The target was a HEAT repeat domain-containing protein from Paenibacillaceae, possibly just one domain of it: MKDLYKIINDQSKSIFTKVDEQVDEFWKWSKNEKQSYEWEVSYPNWSLLTTLVITLLETTSYDQWDQRTINNLLYIIARDNECETIIEKLSERTNNYLFLAEEALKYSDNDARWQFAHYLIKVEDRKPEVRALLYKFSEDYVEYVRKRAVEAIKTFEGYS

The starting binder was a helical miniprotein of 64 residues: MADDDDNRRFRRFLMTRINRVLLRRARSDDDDDDELDRRLERLQKLYEAARERSRGYRRLRRRR

Computed backbone of the complex, before any changes:
Amino acid sequence: MKDLYKIINDQSKSIFTKVDEQVDEFWKWSKNEKQSYEWEVSYPNWSLLTTLVITLLETTSYDQWDQRTINNLLYIIARDNECETIIEKLSERTNNYLFLAEEALKYSDNDARWQFAHYLIKVEDRKPEVRALLYKFSEDYVEYVRKRAVEAIKTFEGYS
Amino acid sequence: MADDDDNRRFRRFLMTRINRVLLRRARSDDDDDDELDRRLERLQKLYEAARERSRGYRRLRRRR
């Protein structure tokens, strides 16, 4: 408990470094786990990891994110495939969301891609960009990504 | 069933609260802030119970 507080409060490290280090700890742990879909249930330090990721999302913007940060965000979003806490928080910041959604289109893990498709309806403005992304996700090669995109399109267009 | 979606929303609510309490506790000037430590422990117990219920829905990469 107090070790977690020291990690969060460490003033010698940037939030980018803190997230990178904790993502690496999660990755090392995940290599030894046989359950591929219960990450948030199984990982002891999930709350520390998500606290740091959410802090990064609340205190920085996409123009500060290098490729390492982008990869870490997409990776942890993909692993947050049950609660979807991280992407929901990301959706509160339109420009950051739209930037990372474009990156997600190129990302290999479909567990990130369907989340971006699903949460696009929460972007409060920028309807042309939201529409364009939704149609791109609706052409995804994975059925569940297409399903989430189609459901979001129906809500966006007002048919649902 | 709507219970699966309700459980996910509840777990998300709890995790958001846990994240906030962790940040407040880390920034506290008092190393012995018992109120925040008790609140964190209660939230973690609730989160764990909700996790156990979610296992009954047996999700493998969005099988819906």
């Amino acid at each position: 408990m107090k070790d977690l507080y020291k990690i969060i409060n460490d003033q010698s490290k940037s939030i980018f470094t803190k997230v990178d280090e904790q993502v690496d700890e999660f990755w090392k742990w995940s290599k030894n786990e046989k359950q591929s879909y219960e990450w948030e249930v199984s990982y002891p330090n999930w709350s520390l990891l998500t606290t740091l990721v959410i802090t990064l999302l609340e205190t920085t913007s996409y123009d500060q994110w290098d490729q390492r940060t982008i990869n870490n965000l997409l990776y942890i979003i993909a692993r947050d495939n049950e609660c979807e806490t991280i992407i929901e928080k990301l959706s509160e910041r339109t420009n950051n969301y739209l930037f990372l959604a474009e990156e997600a289109l190129k990302y290999s893990d479909n567990d990130a891609r369907w989340q971006f498709a699903h949460y696009l309806i929460k972007v409060e403005d920028r309807k042309p960009e939201v529409r364009a992304l939704l149609y791109k996700f609706s052409e995804d090669y994975v059925e569940y990504v297409r399903k989430r995109a189609v459901e979001a399109i129906k809500t966006f267009e007002g048919y649902s | 069933m709507a219970d699966d979606d309700d459980n996910r929303r509840f777990r998300r609510f709890l995790m958001t609260r846990i994240n906030r309490v962790l940040l407040r506790r880390a920034r506290s000037d008092d190393d012995d802030d018992d109120e925040l430590d008790r609140r964190l422990e209660r939230l973690q117990k609730l989160y764990e119970a909700a996790r156990e219920r979610s296992r009954g829905y047996r999700r493998l990469r969005r099988r819906r």

The site on the target ran from Tyr5 and Ile8, across a polar helix carrying Trp46, Ser47, Thr50 and Thr51, to two acidic loops, one around Glu38 and Glu40 and the other from Glu82 to Glu84, near Thr85, Glu88 and Tyr119. Every structure and outcome here came from prediction, and none was confirmed by experiment. Each step mutated the baseline, the best design up to that point. Mutated residues belong to the binder, and the partners they touch belong to the target.

We began with Arg25Tyr/Leu40Ile. Arg25, in the first helix, rested against Tyr5, and Leu40, in the second, against Met1. The pair ranked worse. No reliable binding arrangement emerged, so there were no contacts to explain the loss or to single out either mutation.

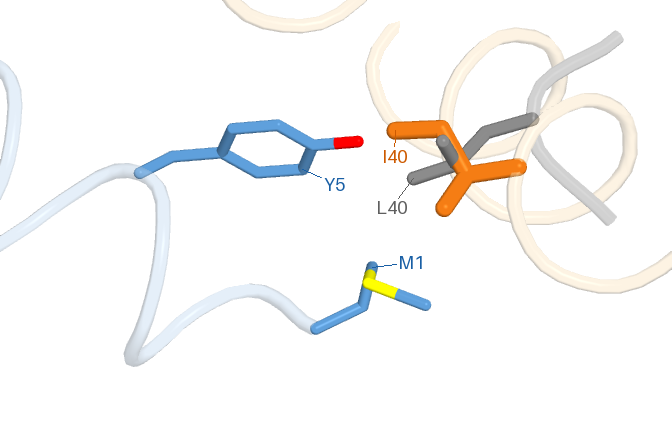
Leu40Ile near target Met1 and Tyr5, with the old side chain gray, the new one orange and target residues blue. Dashes in these pictures mark polar contacts in a single prediction; the text counts only contacts that most of the models share.

Next came Leu40Tyr/Arg59Glu, changing the same leucine and a third-helix arginine that only grazed Tyr37. The ranking hardly moved, and the baseline stayed. Tyr40 still lay against Met1, while Glu59 found no lasting partner. The binder shifted, its Arg58 pairing with Glu38 as its Leu22 and Asp37 left Tyr5, so gains and losses may have cancelled.

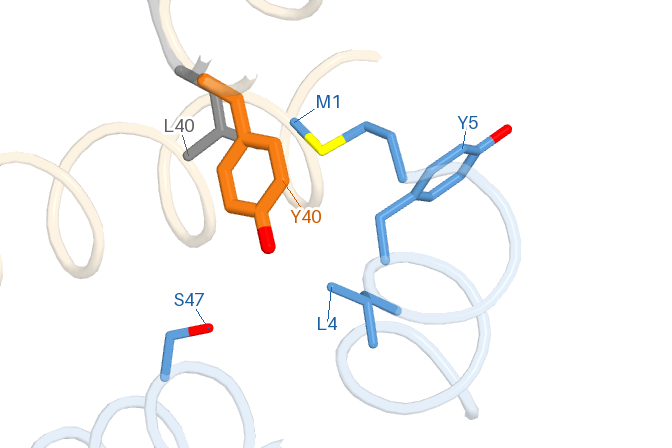
Leu40Tyr with target Met1, Leu4, Tyr5 and Ser47.

Arg12Ser/Leu22Ile changed the first helix. Arg12 hydrogen-bonded to Tyr119 and the Cys83 backbone and lay against Thr85 and Glu88; Leu22 touched Tyr5 and Ser47. This design came out far ahead in the prediction and became the baseline. Ser12 hydrogen-bonded to Thr85 and Glu88, and Ile22 settled against Leu4, Ser47 and Thr51. The binder's Arg8 now reached the Cys83 backbone and formed a salt bridge with Glu88. The small serine probably made room for it, though isoleucine may have helped too.

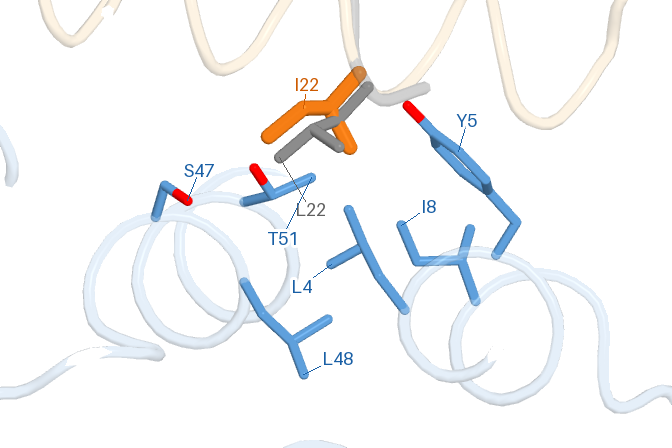
Leu22Ile with target Leu4, Tyr5, Ile8, Ser47, Leu48 and Thr51.

In Arg20Ile/Arg61Glu, Arg20 started out paired with Glu58 but close to the positive Lys89, and Arg61 merely brushed Tyr144. The variant ranked about level and was set aside. Ile20 had no steady partner, and Glu61 still just brushed Tyr144. Losing an attraction and a repulsion together at position 20 may have evened out.

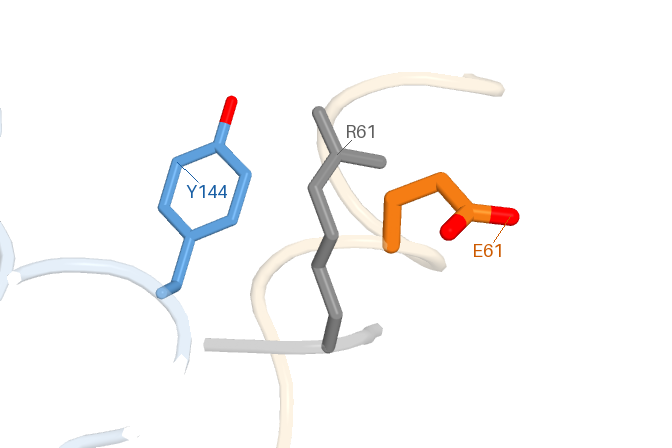
Arg61Glu beside target Tyr144.

Then we had Met15Gln/Arg58Ser. Met15 sat loosely by Trp46, Ser47, Thr50 and Thr85, while Arg58, in the third helix, scarcely reached Glu38. The variant outperformed the baseline in silico and replaced it. Gln15 packed against Thr85, Ser58 hydrogen-bonded to Glu82, and the binder's Arg61 gained a salt bridge with Glu84, though near the positive Arg148. An amide plausibly suited this hydroxyl-rich patch better than methionine, but either mutation could have contributed.

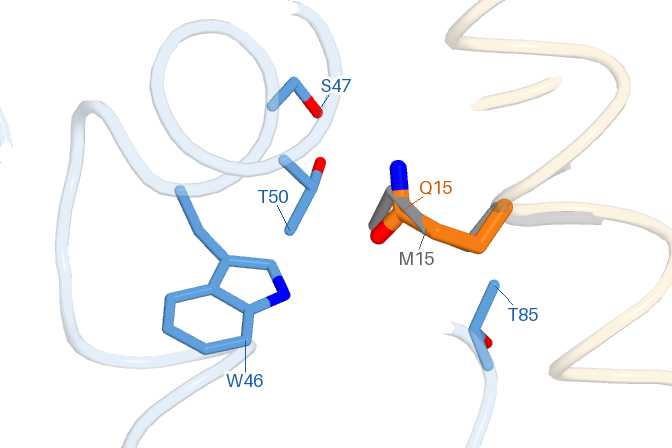
Met15Gln with target Trp46, Ser47, Thr50 and Thr85.

The following step was Arg51His/Arg59Glu. Arg51, in the second helix, formed a salt bridge with Glu38 and touched Val41; Arg59 now leaned on Tyr37. The design ranked better, and both mutations were carried forward. His51 lay against Glu40 and Val41, and Glu59 stayed on Tyr37. Elsewhere, the binder's Gln15 gained hydrogen bonds to Trp46 and Ser47, and its Tyr47 to the Glu40 backbone. Perhaps the compact ring let the binder seat more closely, outweighing the lost salt bridge.

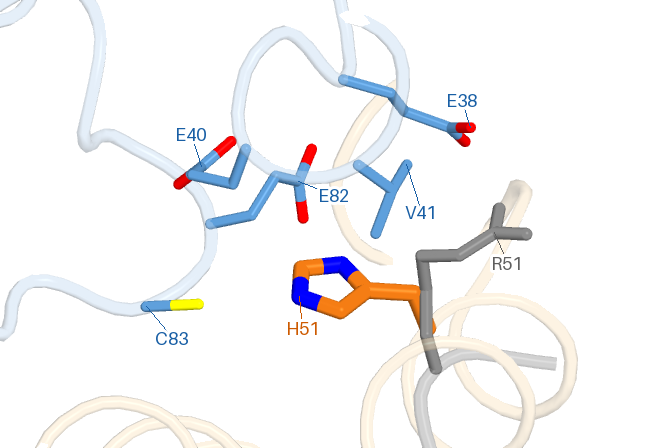
Arg51His with target Glu38, Glu40, Val41, Glu82 and Cys83.

Asp33Asn/Leu40Lys altered a loop aspartate with no steady partner and the leucine, which now only skimmed Tyr5. It underperformed badly in silico, and no dependable pose was found. Such sparse contacts did not explain the drop. Since tyrosine had been tolerated at position 40, the lysine's charge may have upset a nonpolar spot, possibly within the binder's own fold.

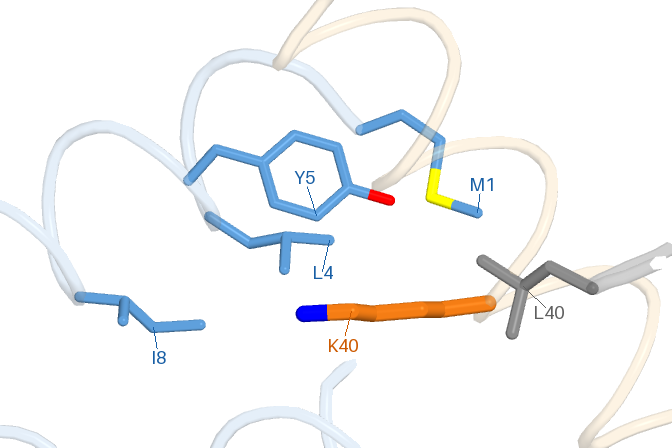
Leu40Lys, laid onto the earlier design's pose, with target Met1, Leu4, Tyr5 and Ile8.

With Ser12Arg/Asp34Ala, we changed the serine bonded to Thr85 and Glu88, along with an aspartate that had no lasting target contact. This came out behind in the prediction. Ala34 remained unengaged. Arg12 reached Glu88, Tyr119 and the Cys83 backbone, but the binder's Arg8 lost its hold on that backbone and on Glu84 and Glu88. The arginines appeared to compete for the same partners.

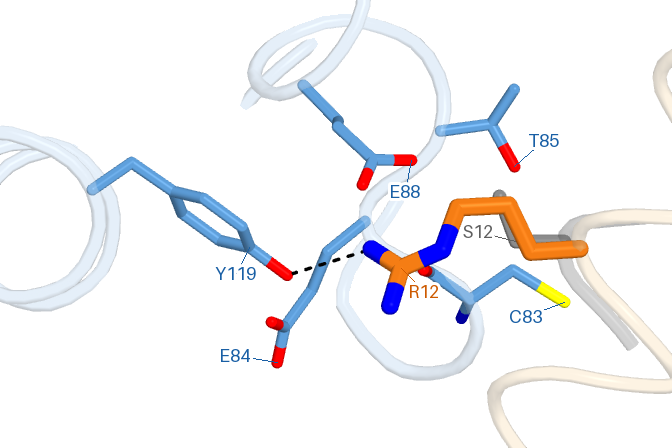
Ser12Arg with target Cys83, Glu84, Thr85, Glu88 and Tyr119.

Ser12Arg/Ser58Arg replaced that serine and the one hydrogen-bonded to Glu82. The result ranked below the baseline. Arg58 traded Glu82 for a salt bridge with Glu38, and Arg12 again took the Cys83 backbone as the binder's Arg8 withdrew from Cys83 and Glu84. New salt bridges apparently could not make up for the displaced contacts.

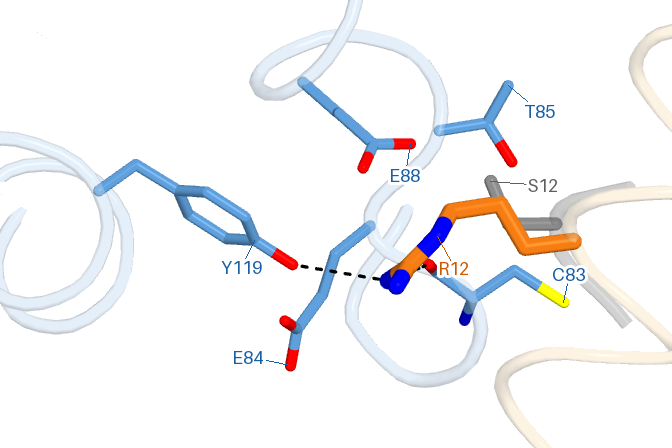
Ser12Arg among target Cys83, Glu84, Thr85, Glu88 and Tyr119.

We turned to Leu23Tyr/Asp31Tyr. Leu23 packed against Thr51, and Asp31, in a loop, was just within reach of Lys2. The variant fell far behind in the prediction. Tyr23 touched Ile8 as well as Thr51, while Tyr31 found nothing steady. The binder's Arg8 lost its salt bridge to Glu84 and its Gln15 the bond to Trp46, suggesting that added bulk, perhaps at position 23, nudged the first helix out of place.

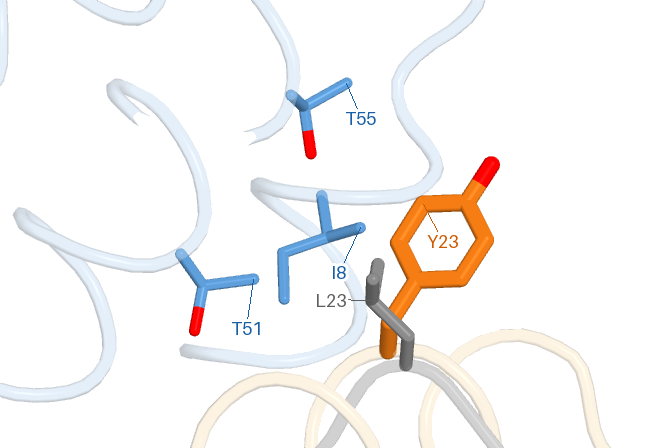
Leu23Tyr with target Ile8, Thr51 and Thr55.

Asp4Glu/Asp33Asn involved aspartates with no steady target contact. The ranking was essentially unchanged, and the baseline stood. Neither new residue engaged the target. Because Asn33 was tolerated here, Lys40 became the likelier cause of the earlier drop with Asp33Asn/Leu40Lys.

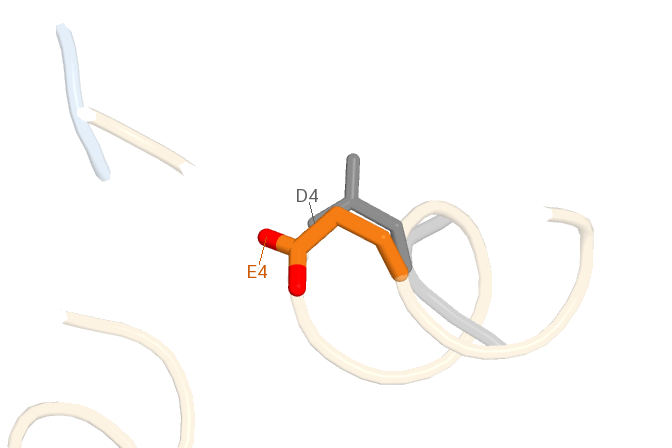
Asp4Glu, with no target residue close enough to be drawn.

In Ser12Arg/Gln44Glu, the serine bonded to Thr85 and Glu88 changed along with a second-helix glutamine that lightly touched Ser47. The design underperformed in silico. Glu44 had no lasting partner, and Arg12 claimed Glu88, Tyr119 and the Cys83 backbone at the expense of the binder's Arg8. Ser12Arg was never tested alone, but the same displacement beside different companion mutations strongly suggested that it was responsible.

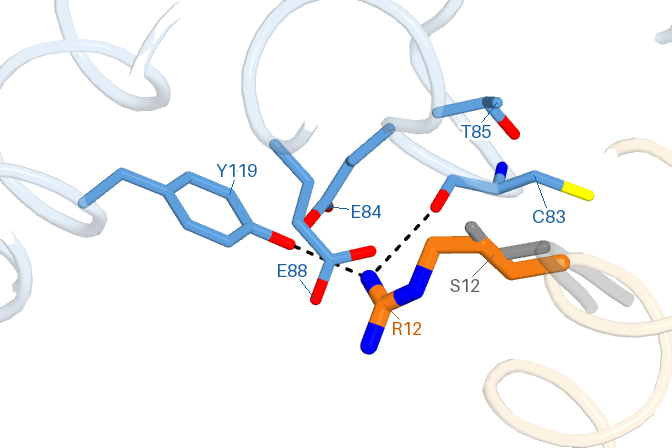
Ser12Arg alongside target Cys83, Glu84, Thr85, Glu88 and Tyr119.

Next was Gln15Met/Arg61Glu. Gln15 hydrogen-bonded to Trp46, Ser47 and Thr50, and Arg61 paired with Glu84 and lay on Tyr144, near Arg148. The pair ranked worse. Met15 only grazed the patch, lacking an amide for those bonds, and Glu61 lost steady contact. Arg61Glu had been tolerated before, but Arg61 had no salt bridge to lose then, so both mutations could have mattered.

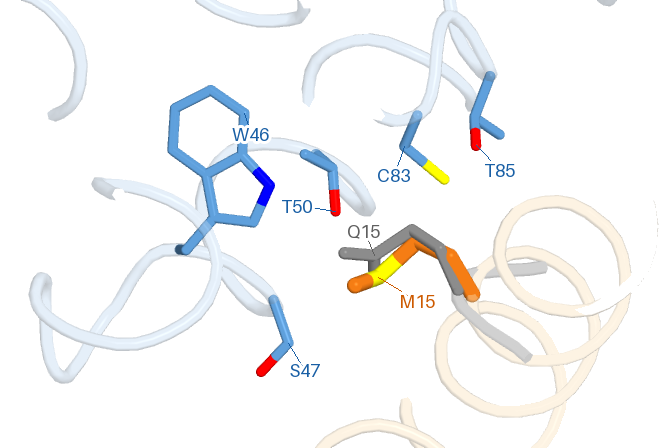
Gln15Met with target Trp46, Ser47, Thr50, Cys83 and Thr85.

Arg8Ala/Arg55Tyr addressed Arg8, which formed salt bridges with Glu84 and Glu88 and hydrogen bonds to Tyr119 and the Cys83 backbone, and Arg55, a loop residue paired with Glu38. It ranked far worse. Ala8 hardly reached Glu82 and Cys83, and Tyr55 touched Glu38 without the charge pairing. The binder's Arg9 took over some of Arg8's partners, but its Ser12 and Gln15 lost hydrogen bonds. Both acidic loops probably favored the positive charges that had been removed.

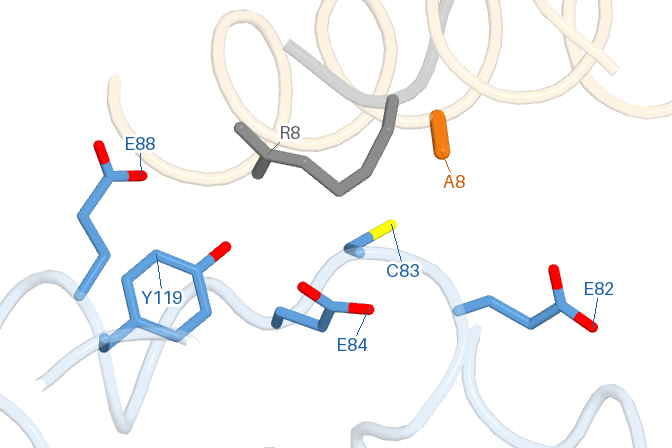
Arg8Ala with target Glu82, Cys83, Glu84, Glu88 and Tyr119.

Arg8Trp/Ala26Val changed that same Arg8 and an alanine tucked against Tyr5 and Ile8, its backbone bonded to Asn9. The variant came out far behind, with no trustworthy pose to inspect. Tryptophan, like alanine, could not supply arginine's charge, and valine may have crowded a close fit; the two effects could not be separated.

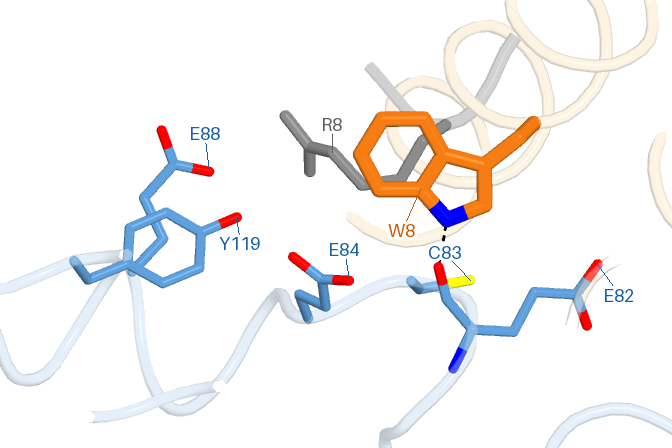
Arg8Trp with target Glu82, Cys83, Glu84, Glu88 and Tyr119.

In Tyr47Asp/Arg64Ile, the binder's Tyr47 lay against Glu40, Val41 and Cys83 and hydrogen-bonded to the Glu40 backbone, while its terminal Arg64 barely met Asn110. This underperformed by a wide margin in silico. Asp47 made no steady contact, Ile64 only brushed Glu143, and the binder's Gln15 lost its bond to Ser47. Most likely, a short acid could not replace a ring spanning two negatively charged loops.

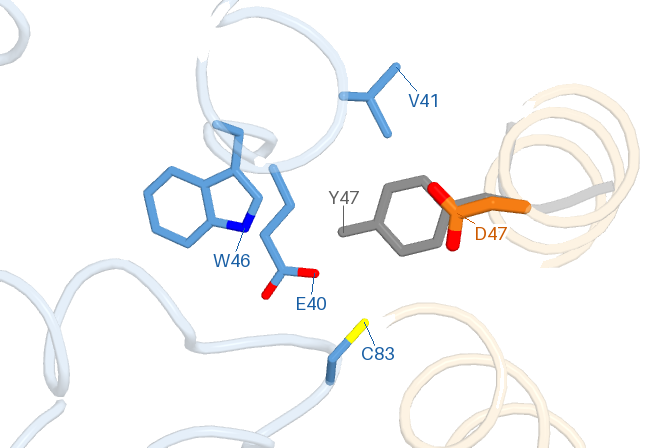
Tyr47Asp with target Glu40, Val41, Trp46 and Cys83.

The best design overall carried Arg12Ser/Met15Gln/Leu22Ile/Arg51His/Arg58Ser/Arg59Glu. It ranked far better than the start, with a confidently predicted interface: MADDDDNRRFRSFLQTRINRVILRRARSDDDDDDELDRRLERLQKLYEAAHERSRGYSELRRRR

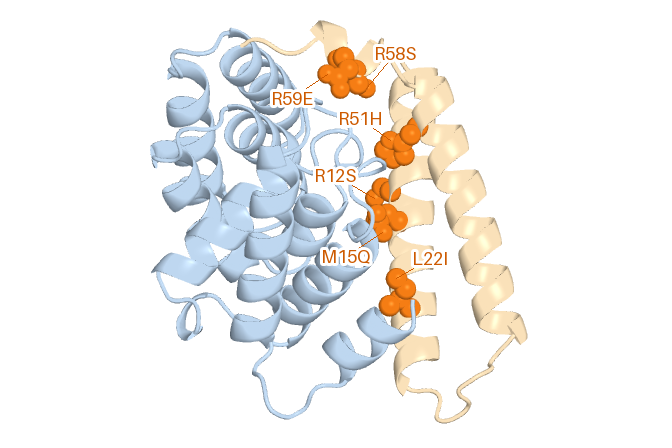
The whole final complex, target pale blue and binder pale orange, with side chains that differ from the start as orange spheres.

So what did this target want? The predictions favored an arginine at binder position 8, reaching target Glu84, Glu88 and Tyr119, with a small serine at 12 to leave it room. Along the target's polar helix, they favored amides, the binder's Gln15 and Asn19, although the latter was never varied. Compact nonpolar side chains at binder positions 22, 23 and 26 covered the stretch from target Thr51 to Tyr5 and Ile8. Against the acidic loops, the preferred binder had the rings of Tyr47 and His51, a hydrogen bond from Ser58, and salt bridges from Arg55, Arg61 and Arg62.

The predictions argued against a competing arginine at binder position 12, an uncharged residue at 8, methionine at 15, lysine at 40, an acid at 47 and extra bulk at 23 or 26. Because mutations always came in pairs, each of these preferences remained an inference.